# Reading a nanobody interface on Cse2/CasB

A tyrosine on one of the target's helices offers a binder both an aromatic ring to lean on and a hydroxyl for hydrogen bonding. It belongs to Cse2/CasB, a bacterial type I-E CRISPR-associated protein, paired here with a ranked series of nanobody variants. Each effect is judged from a modelled interface, so structures and outcomes alike are computed, not measured.

Target sequence: MSVELPDFVALRARFESEAFSNGARAELRRLPDMESVALCPALYRLFPGQKPDDRHLRLAFLLPCCKHDAKAKSLGTQLAKAKVSEARVLQVARAHSPLDLIQLRRLLTHAEPAVNWAEFGKTLWYWGDRARRQLVEDYYLAQFPLAKGAQQ

Starting nanobody: QVQLVETGGGLVQPGGSLRLSCTASGYTIDISASNWVRQAPGKGLEWLSGITERSGRTRYVDSVKGRFTISRDNAKNTLYLQMNSLQPDDTAVYFCAGGSGGYVDIEYFDYWGQGTQVTVSS

Backbone model:
């Protein structure tokens, strides 16, 4: 069995397209929590003919929050560049599901960072402890980059 | 500290059934996808089945579909694999694995049990 990933960049483009509609975008933007995503009609416009599972729900929940930039670094790096506070990043990383994604959505709605959806979509698809640890690591490495010569 | 502990393996005759259990500690089993993976003698890891954390949707590799059933009991923090119509080529060490929101892609499973041996022979 081979693993087939969605085309995450195309998915973000679909969200932005005229065909998706302003109504469907608004439905996704006003989702209050992860539990409500499966009952959202716009989910089924994002994934026509598919039986969505929690991977699709996570994508739909975060899809409105960030625009695509193919040159963007990891999410943690982008949050450091946007000067998001340590406390907000740690709030996401230390939360248990589903609060972690609710906190992430709040953070992203406020910061509106650009992300590379090819990588961010994959992060949401495999969201878990590794993803939360990676978020923290990338954030702090960007805040405190290795000084010239310390690698030596 | 996260631990996954499999039980329920053993020797069974062809056509028989076993139920495997995997009890988690240090994390709750409904916060990420949960999976069963096996390794037959001299072979690599084969993903068998997964169940998603919220929706509870299940998937199976074709070779076990209809014979194996994945389920979980969140109150007991336990994942199950009901295996029916067992055949000699089901002989393997069976692992539970999880910690990632994805499934099938074994590389992304953060937590693994030590496995339980299932032997199907007459």

Numbering runs sequentially along each chain, not by an antibody scheme. The nanobody's CDR3 loop meets that tyrosine, Y126, while CDR2 lies against target D53 and D54. Each candidate makes one swap in the parent, the best design so far.

## 1. E107→W

Q: What happens when CDR3's E107 becomes tryptophan?

A: The candidate is predicted to bind far worse. E107 hydrogen-bonds to target R130 through its backbone, and the variant has no reliable placement. Tryptophan keeps those backbone atoms, so this contact does not explain the loss.

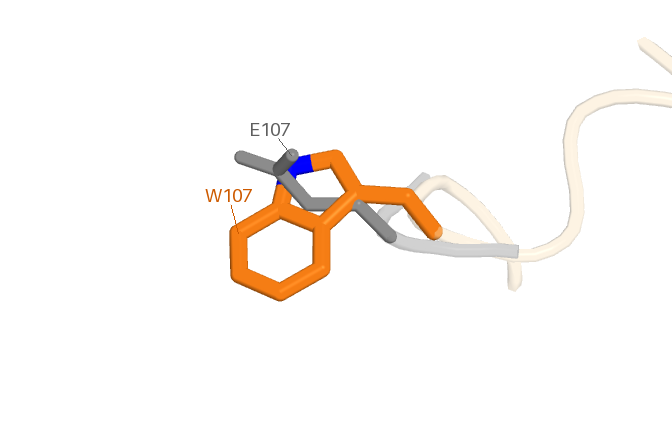
E107→W, with the old side chain gray and the new orange; target residues, blue in other close-ups, are too distant to appear. Here and below, any dashes link polar atoms that lie close in one sampled model; the discussion ignores those that don't recur across predictions.

## 2. R54→V

Q: How does valine compare with R54 in CDR2?

A: It brings a large predicted loss. The arginine rests against target D54 and P98, with a backbone hydrogen bond to D54. The valine complex is uncertain, but the shorter side chain may fail to span that surface.

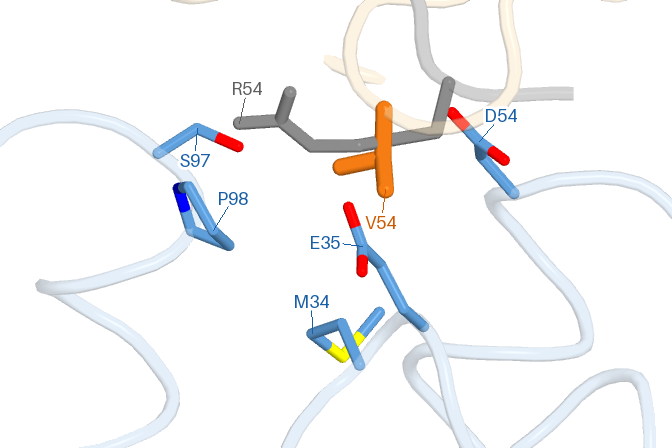
R54→V beside target M34, E35, D54, S97 and P98.

## 3. Y108→L

Q: What does leucine do in place of CDR3's Y108?

A: Predicted binding falls sharply. Y108 lies against target Y126 and hydrogen-bonds to K122, whereas the variant finds no convincing fit. Leucine lacks both ring and hydroxyl, and either could matter.

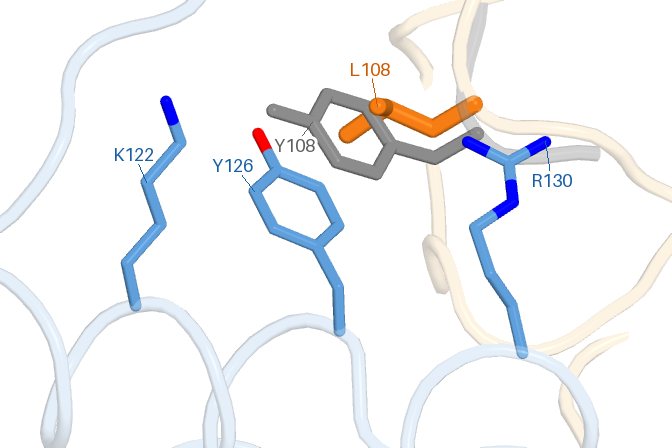
Y108→L laid onto the parent's pose, with target K122, Y126 and R130.

## 4. Y111→K

Q: Suppose Y111 in CDR3 becomes lysine?

A: The result is a large predicted loss. Y111 both touches and hydrogen-bonds to target D129. Lysine could in principle pair with that acid, yet no dependable complex emerges, suggesting that tyrosine's shape matters more than an opposite charge.

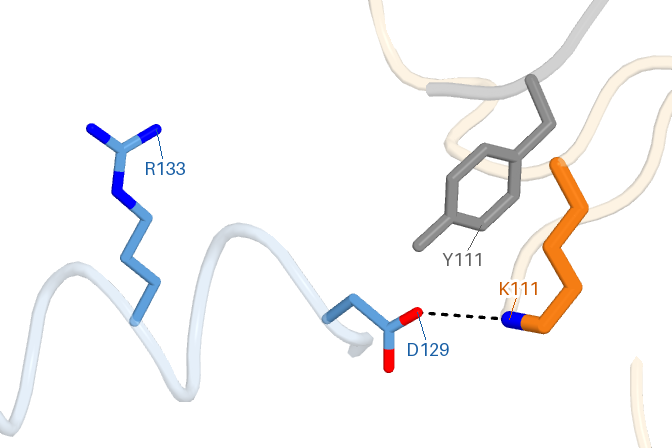
Y111→K near target D129 and R133.

## 5. D110→Y

Q: What follows from swapping CDR3's D110 for tyrosine?

A: This candidate is predicted to bind much worse. D110 forms a salt bridge with target R130, which neutral tyrosine cannot reproduce. That is a plausible cause, although the variant's placement is too uncertain to inspect.

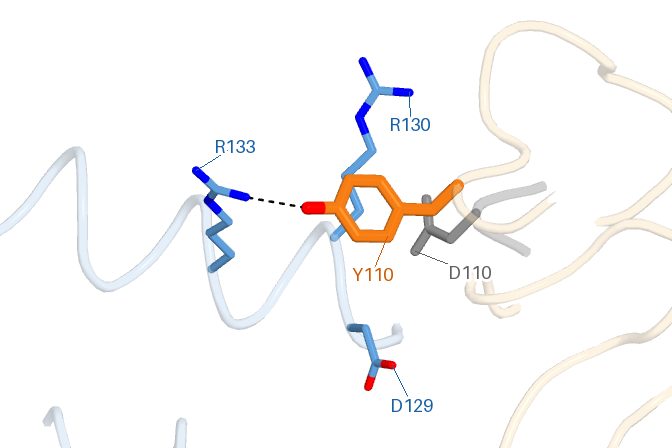
D110→Y with target D129, R130 and R133.

## 6. T52→G

Q: What if T52 in CDR2 becomes glycine?

A: The candidate is predicted to bind better and becomes the parent. Threonine presses against target D53 and D54, while glycine only grazes D54. Elsewhere, binder R59 gains a salt bridge to D53 and binder Y103 loses its hydrogen bond to it. Removing the side chain may let the loop settle differently around these acids.

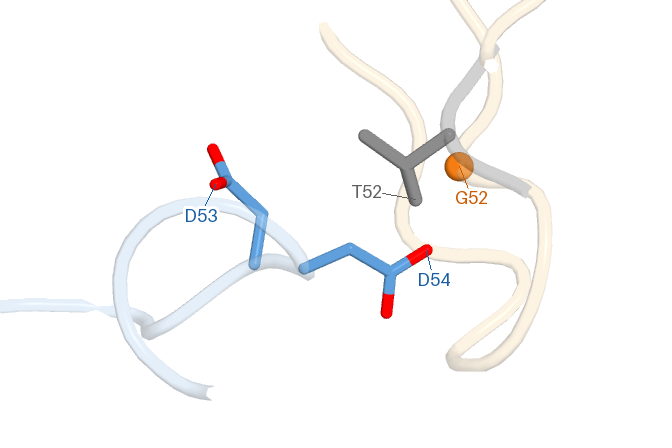
T52→G beside target D53 and D54.

## 7. S55→T

Q: How does threonine fare in place of CDR2's S55?

A: It gives a predicted gain and is carried forward. Threonine keeps serine's hydrogen bonding to target D54 and adds packing against D53, D54 and L57, so its extra methyl group probably fills spare room. Binder R54 also trades packing on target D54 for M34.

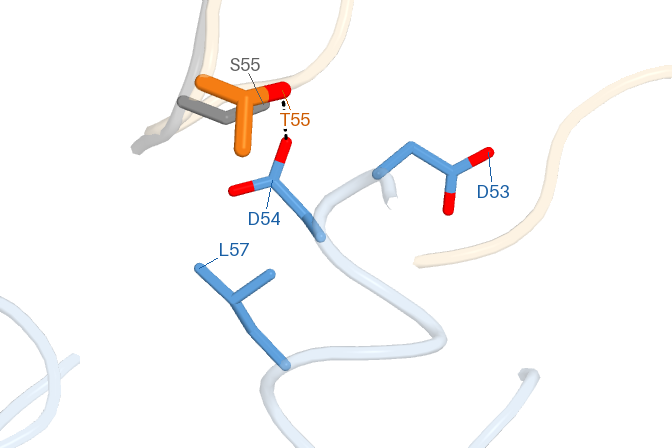
S55→T with target D53, D54 and L57.

## 8. Y108→V

Q: What comes of replacing Y108 in CDR3 with valine?

A: A large predicted loss follows. Valine still touches target Y126, as tyrosine does, but binder D105 loses its packing there. Binder E107's backbone bond to target R130 also disappears, as does binder R54's contact with M34. The ring may support the surrounding interface.

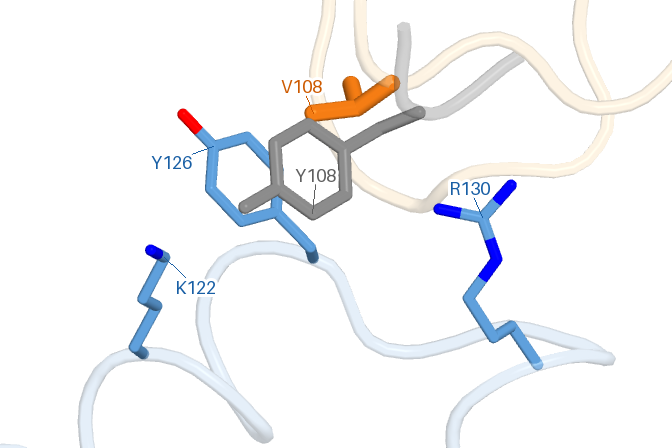
Y108→V near target K122, Y126 and R130.

## 9. D105→R

Q: What does reversing the charge at CDR3's D105 do?

A: With arginine, the nanobody is predicted to bind far worse. D105 nestles against target Y126 and hydrogen-bonds to it. The variant cannot be placed reliably, so either length or charge might be responsible.

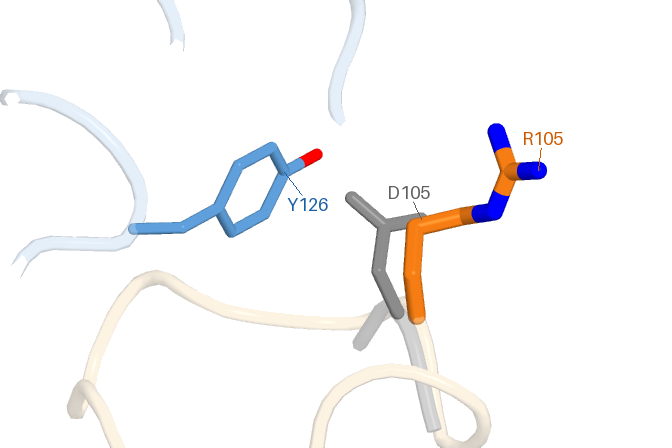
D105→R laid onto the parent's pose, with target Y126.

## 10. Y108→I

Q: How does isoleucine compare with CDR3's Y108?

A: Predicted binding is much worse. The parent's ring contacts target Y126, while isoleucine yields no trustworthy arrangement. Together with leucine and valine, this suggests that hydrophobicity alone is insufficient.

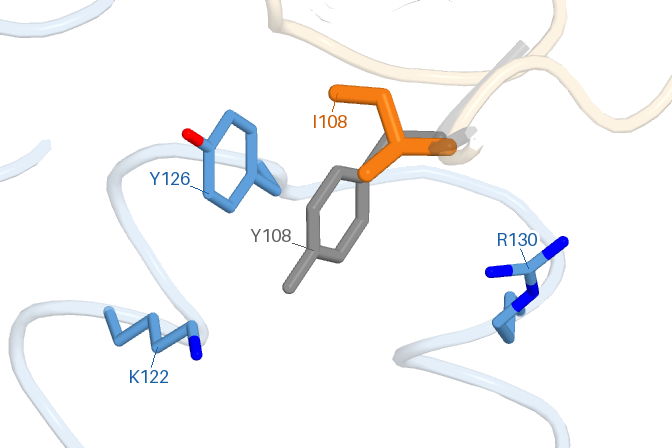
Y108→I beside target K122, Y126 and R130.

## 11. S100→G

Q: What happens if S100 in CDR3 becomes glycine?

A: Predicted binding is about the same, and the parent stays. Serine hydrogen-bonds to the backbone of target Y126, whereas glycine merely brushes W127. That bond appears dispensable.

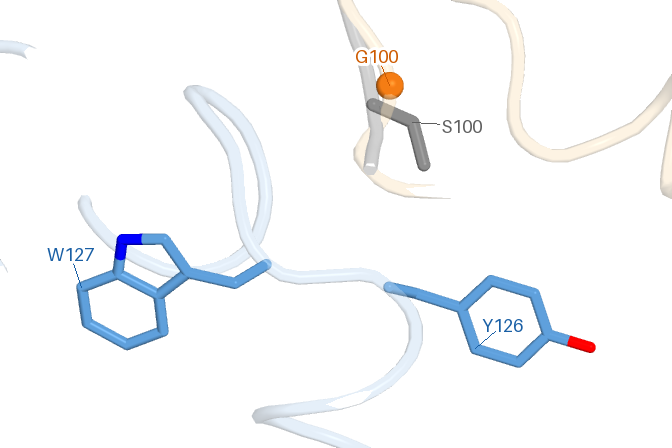
S100→G with target Y126 and W127.

## 12. Y108→S

Q: And if serine replaces Y108 in CDR3?

A: The predicted loss is large. Tyrosine's packing against target Y126 gives way to an unresolved complex. Serine offers a hydroxyl on a much shorter side chain, which apparently cannot substitute for the ring's reach and surface.

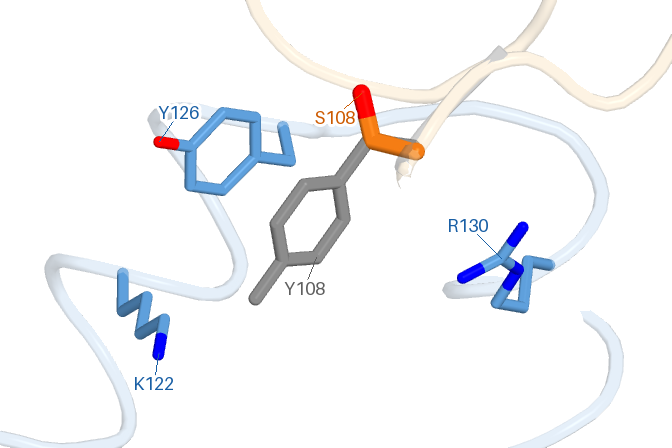
Y108→S laid onto the parent's pose, with target K122, Y126 and R130.

## 13. I31→D

Q: What does aspartate do in place of CDR1's I31?

A: This candidate is predicted to bind better and takes over as parent. Isoleucine simply rests on target S97. Aspartate hydrogen-bonds to that residue's backbone, touches and hydrogen-bonds to H96, and forms a salt bridge with R132. These polar partners seem to outweigh the nearby negative charges of target D100 and D129, along with the loss of binder R54's packing on M34 and binder E107's backbone bond to R130.

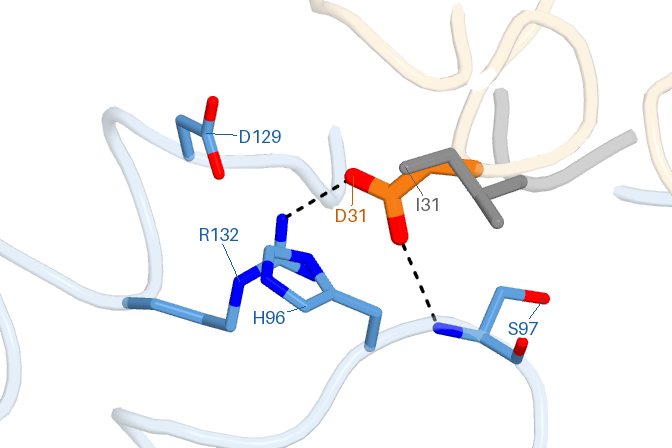
I31→D among target H96, S97, D129 and R132.

## 14. Y103→F

Q: What is the effect of phenylalanine at CDR3's Y103?

A: There is little predicted change, so tyrosine stays. Its packing against target D53 and R55 dwindles to glancing contact with phenylalanine, while binder D110 gains a salt bridge to target R133. The changes may offset each other.

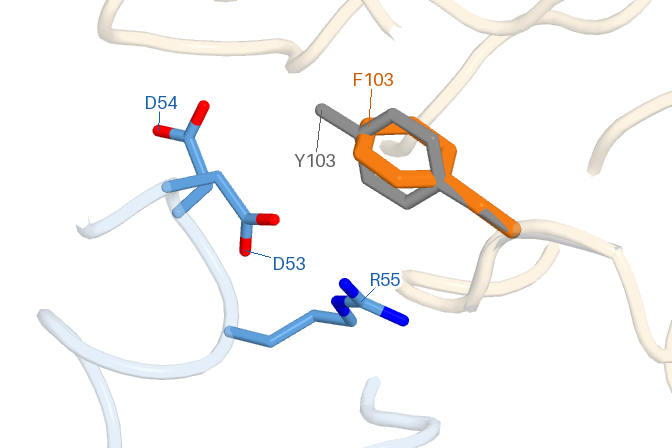
Y103→F near target D53, D54 and R55.

## 15. R59→Q

Q: Suppose CDR2's R59 becomes glutamine?

A: Predicted binding holds roughly level, and the swap is not kept. Arginine forms a salt bridge with target D53 and hydrogen-bonds to the K51 backbone, but sits near positive R55. Glutamine just hydrogen-bonds to D53, perhaps shedding attraction and repulsion in similar measure.

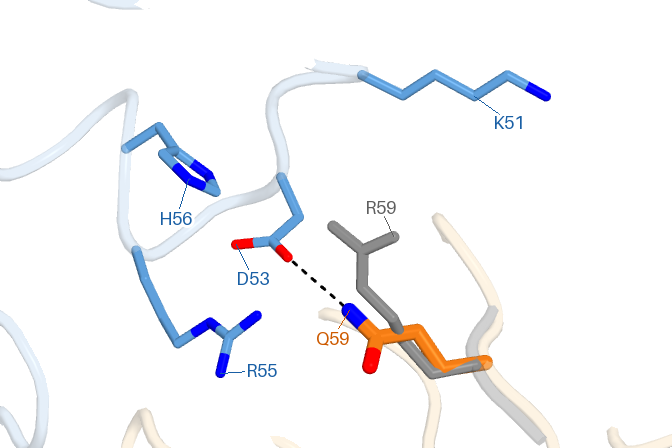
R59→Q with target K51, D53, R55 and H56.

## 16. R57→E

Q: How does glutamate fare in place of R57 in CDR2?

A: It is predicted to bind about as well as the parent, which is retained. Both side chains contact target K51 and D53, and glutamate turns a like-charge encounter with K51 into a salt bridge. Binder D105 meanwhile loses its packing on target V3, possibly cancelling any benefit.

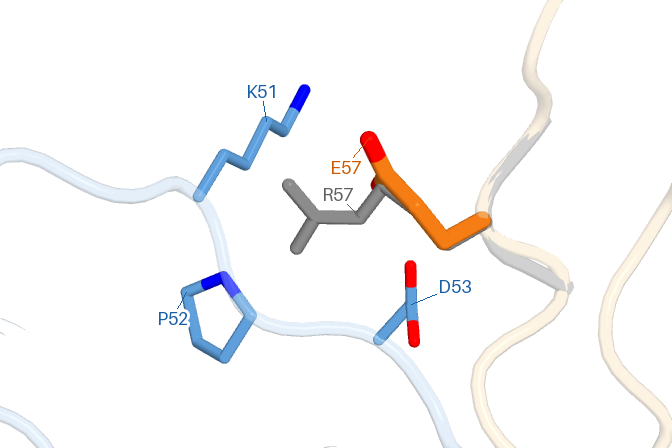
R57→E beside target K51, P52 and D53.

## 17. V104→I

Q: What if CDR3's V104 becomes isoleucine?

A: The prediction is essentially unchanged, so valine remains. Valine scarcely reaches target V3, while isoleucine lies against M1 and V3. Chain ends are often mobile, which may make extra contact here worth little.

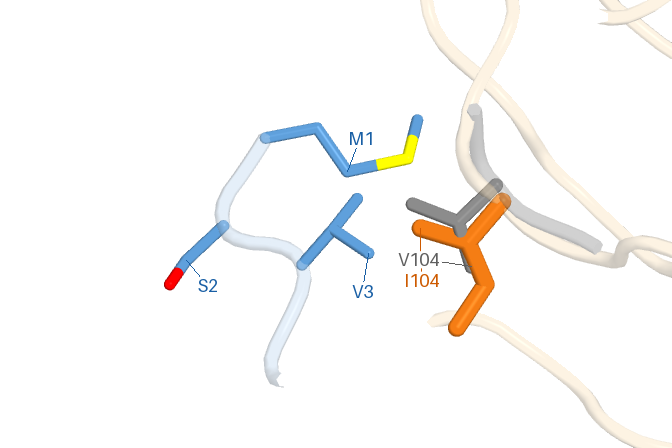
V104→I near target M1, S2 and V3.

## What the target wants from a binder

The best design overall carries I31→D, T52→G and S55→T. It is predicted to bind far better than the start, with a confidently modelled interface.

Final nanobody: QVQLVETGGGLVQPGGSLRLSCTASGYTIDDSASNWVRQAPGKGLEWLSGIGERTGRTRYVDSVKGRFTISRDNAKNTLYLQMNSLQPDDTAVYFCAGGSGGYVDIEYFDYWGQGTQVTVSS

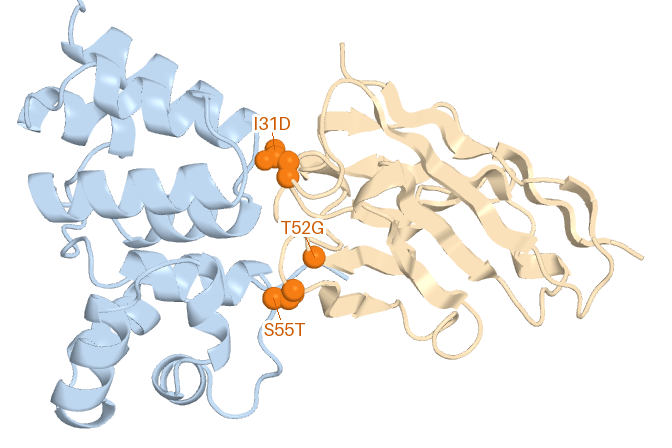
The whole final complex, with the target pale blue, the binder pale orange and side chains that differ from the start as orange spheres.

In CDR3, the predictions favor tyrosine at 108 against target Y126 and K122, aspartate at 105 beside Y126, aspartate at 110 paired with R130, and tyrosine at 111 on D129. In CDR2, they favor glycine at 52 and threonine at 55 beside target D54, with a long arginine at 54 reaching P98. In CDR1, they prefer aspartate to isoleucine at 31, facing target H96 and R132. Binder E53's salt bridge to target R58 and G101's backbone bonds to R58 and W127 also belong to the interface, though no swap tests them.

Binder positions 57, 59, 100, 103 and 104 each tolerate the swap tried, so an added salt bridge or extra packing need not bring a predicted gain. The predictions argue against aliphatic or small residues at 108, positive replacements at 105 and 111, bulky aromatics at 107 and 110, and valine at 54.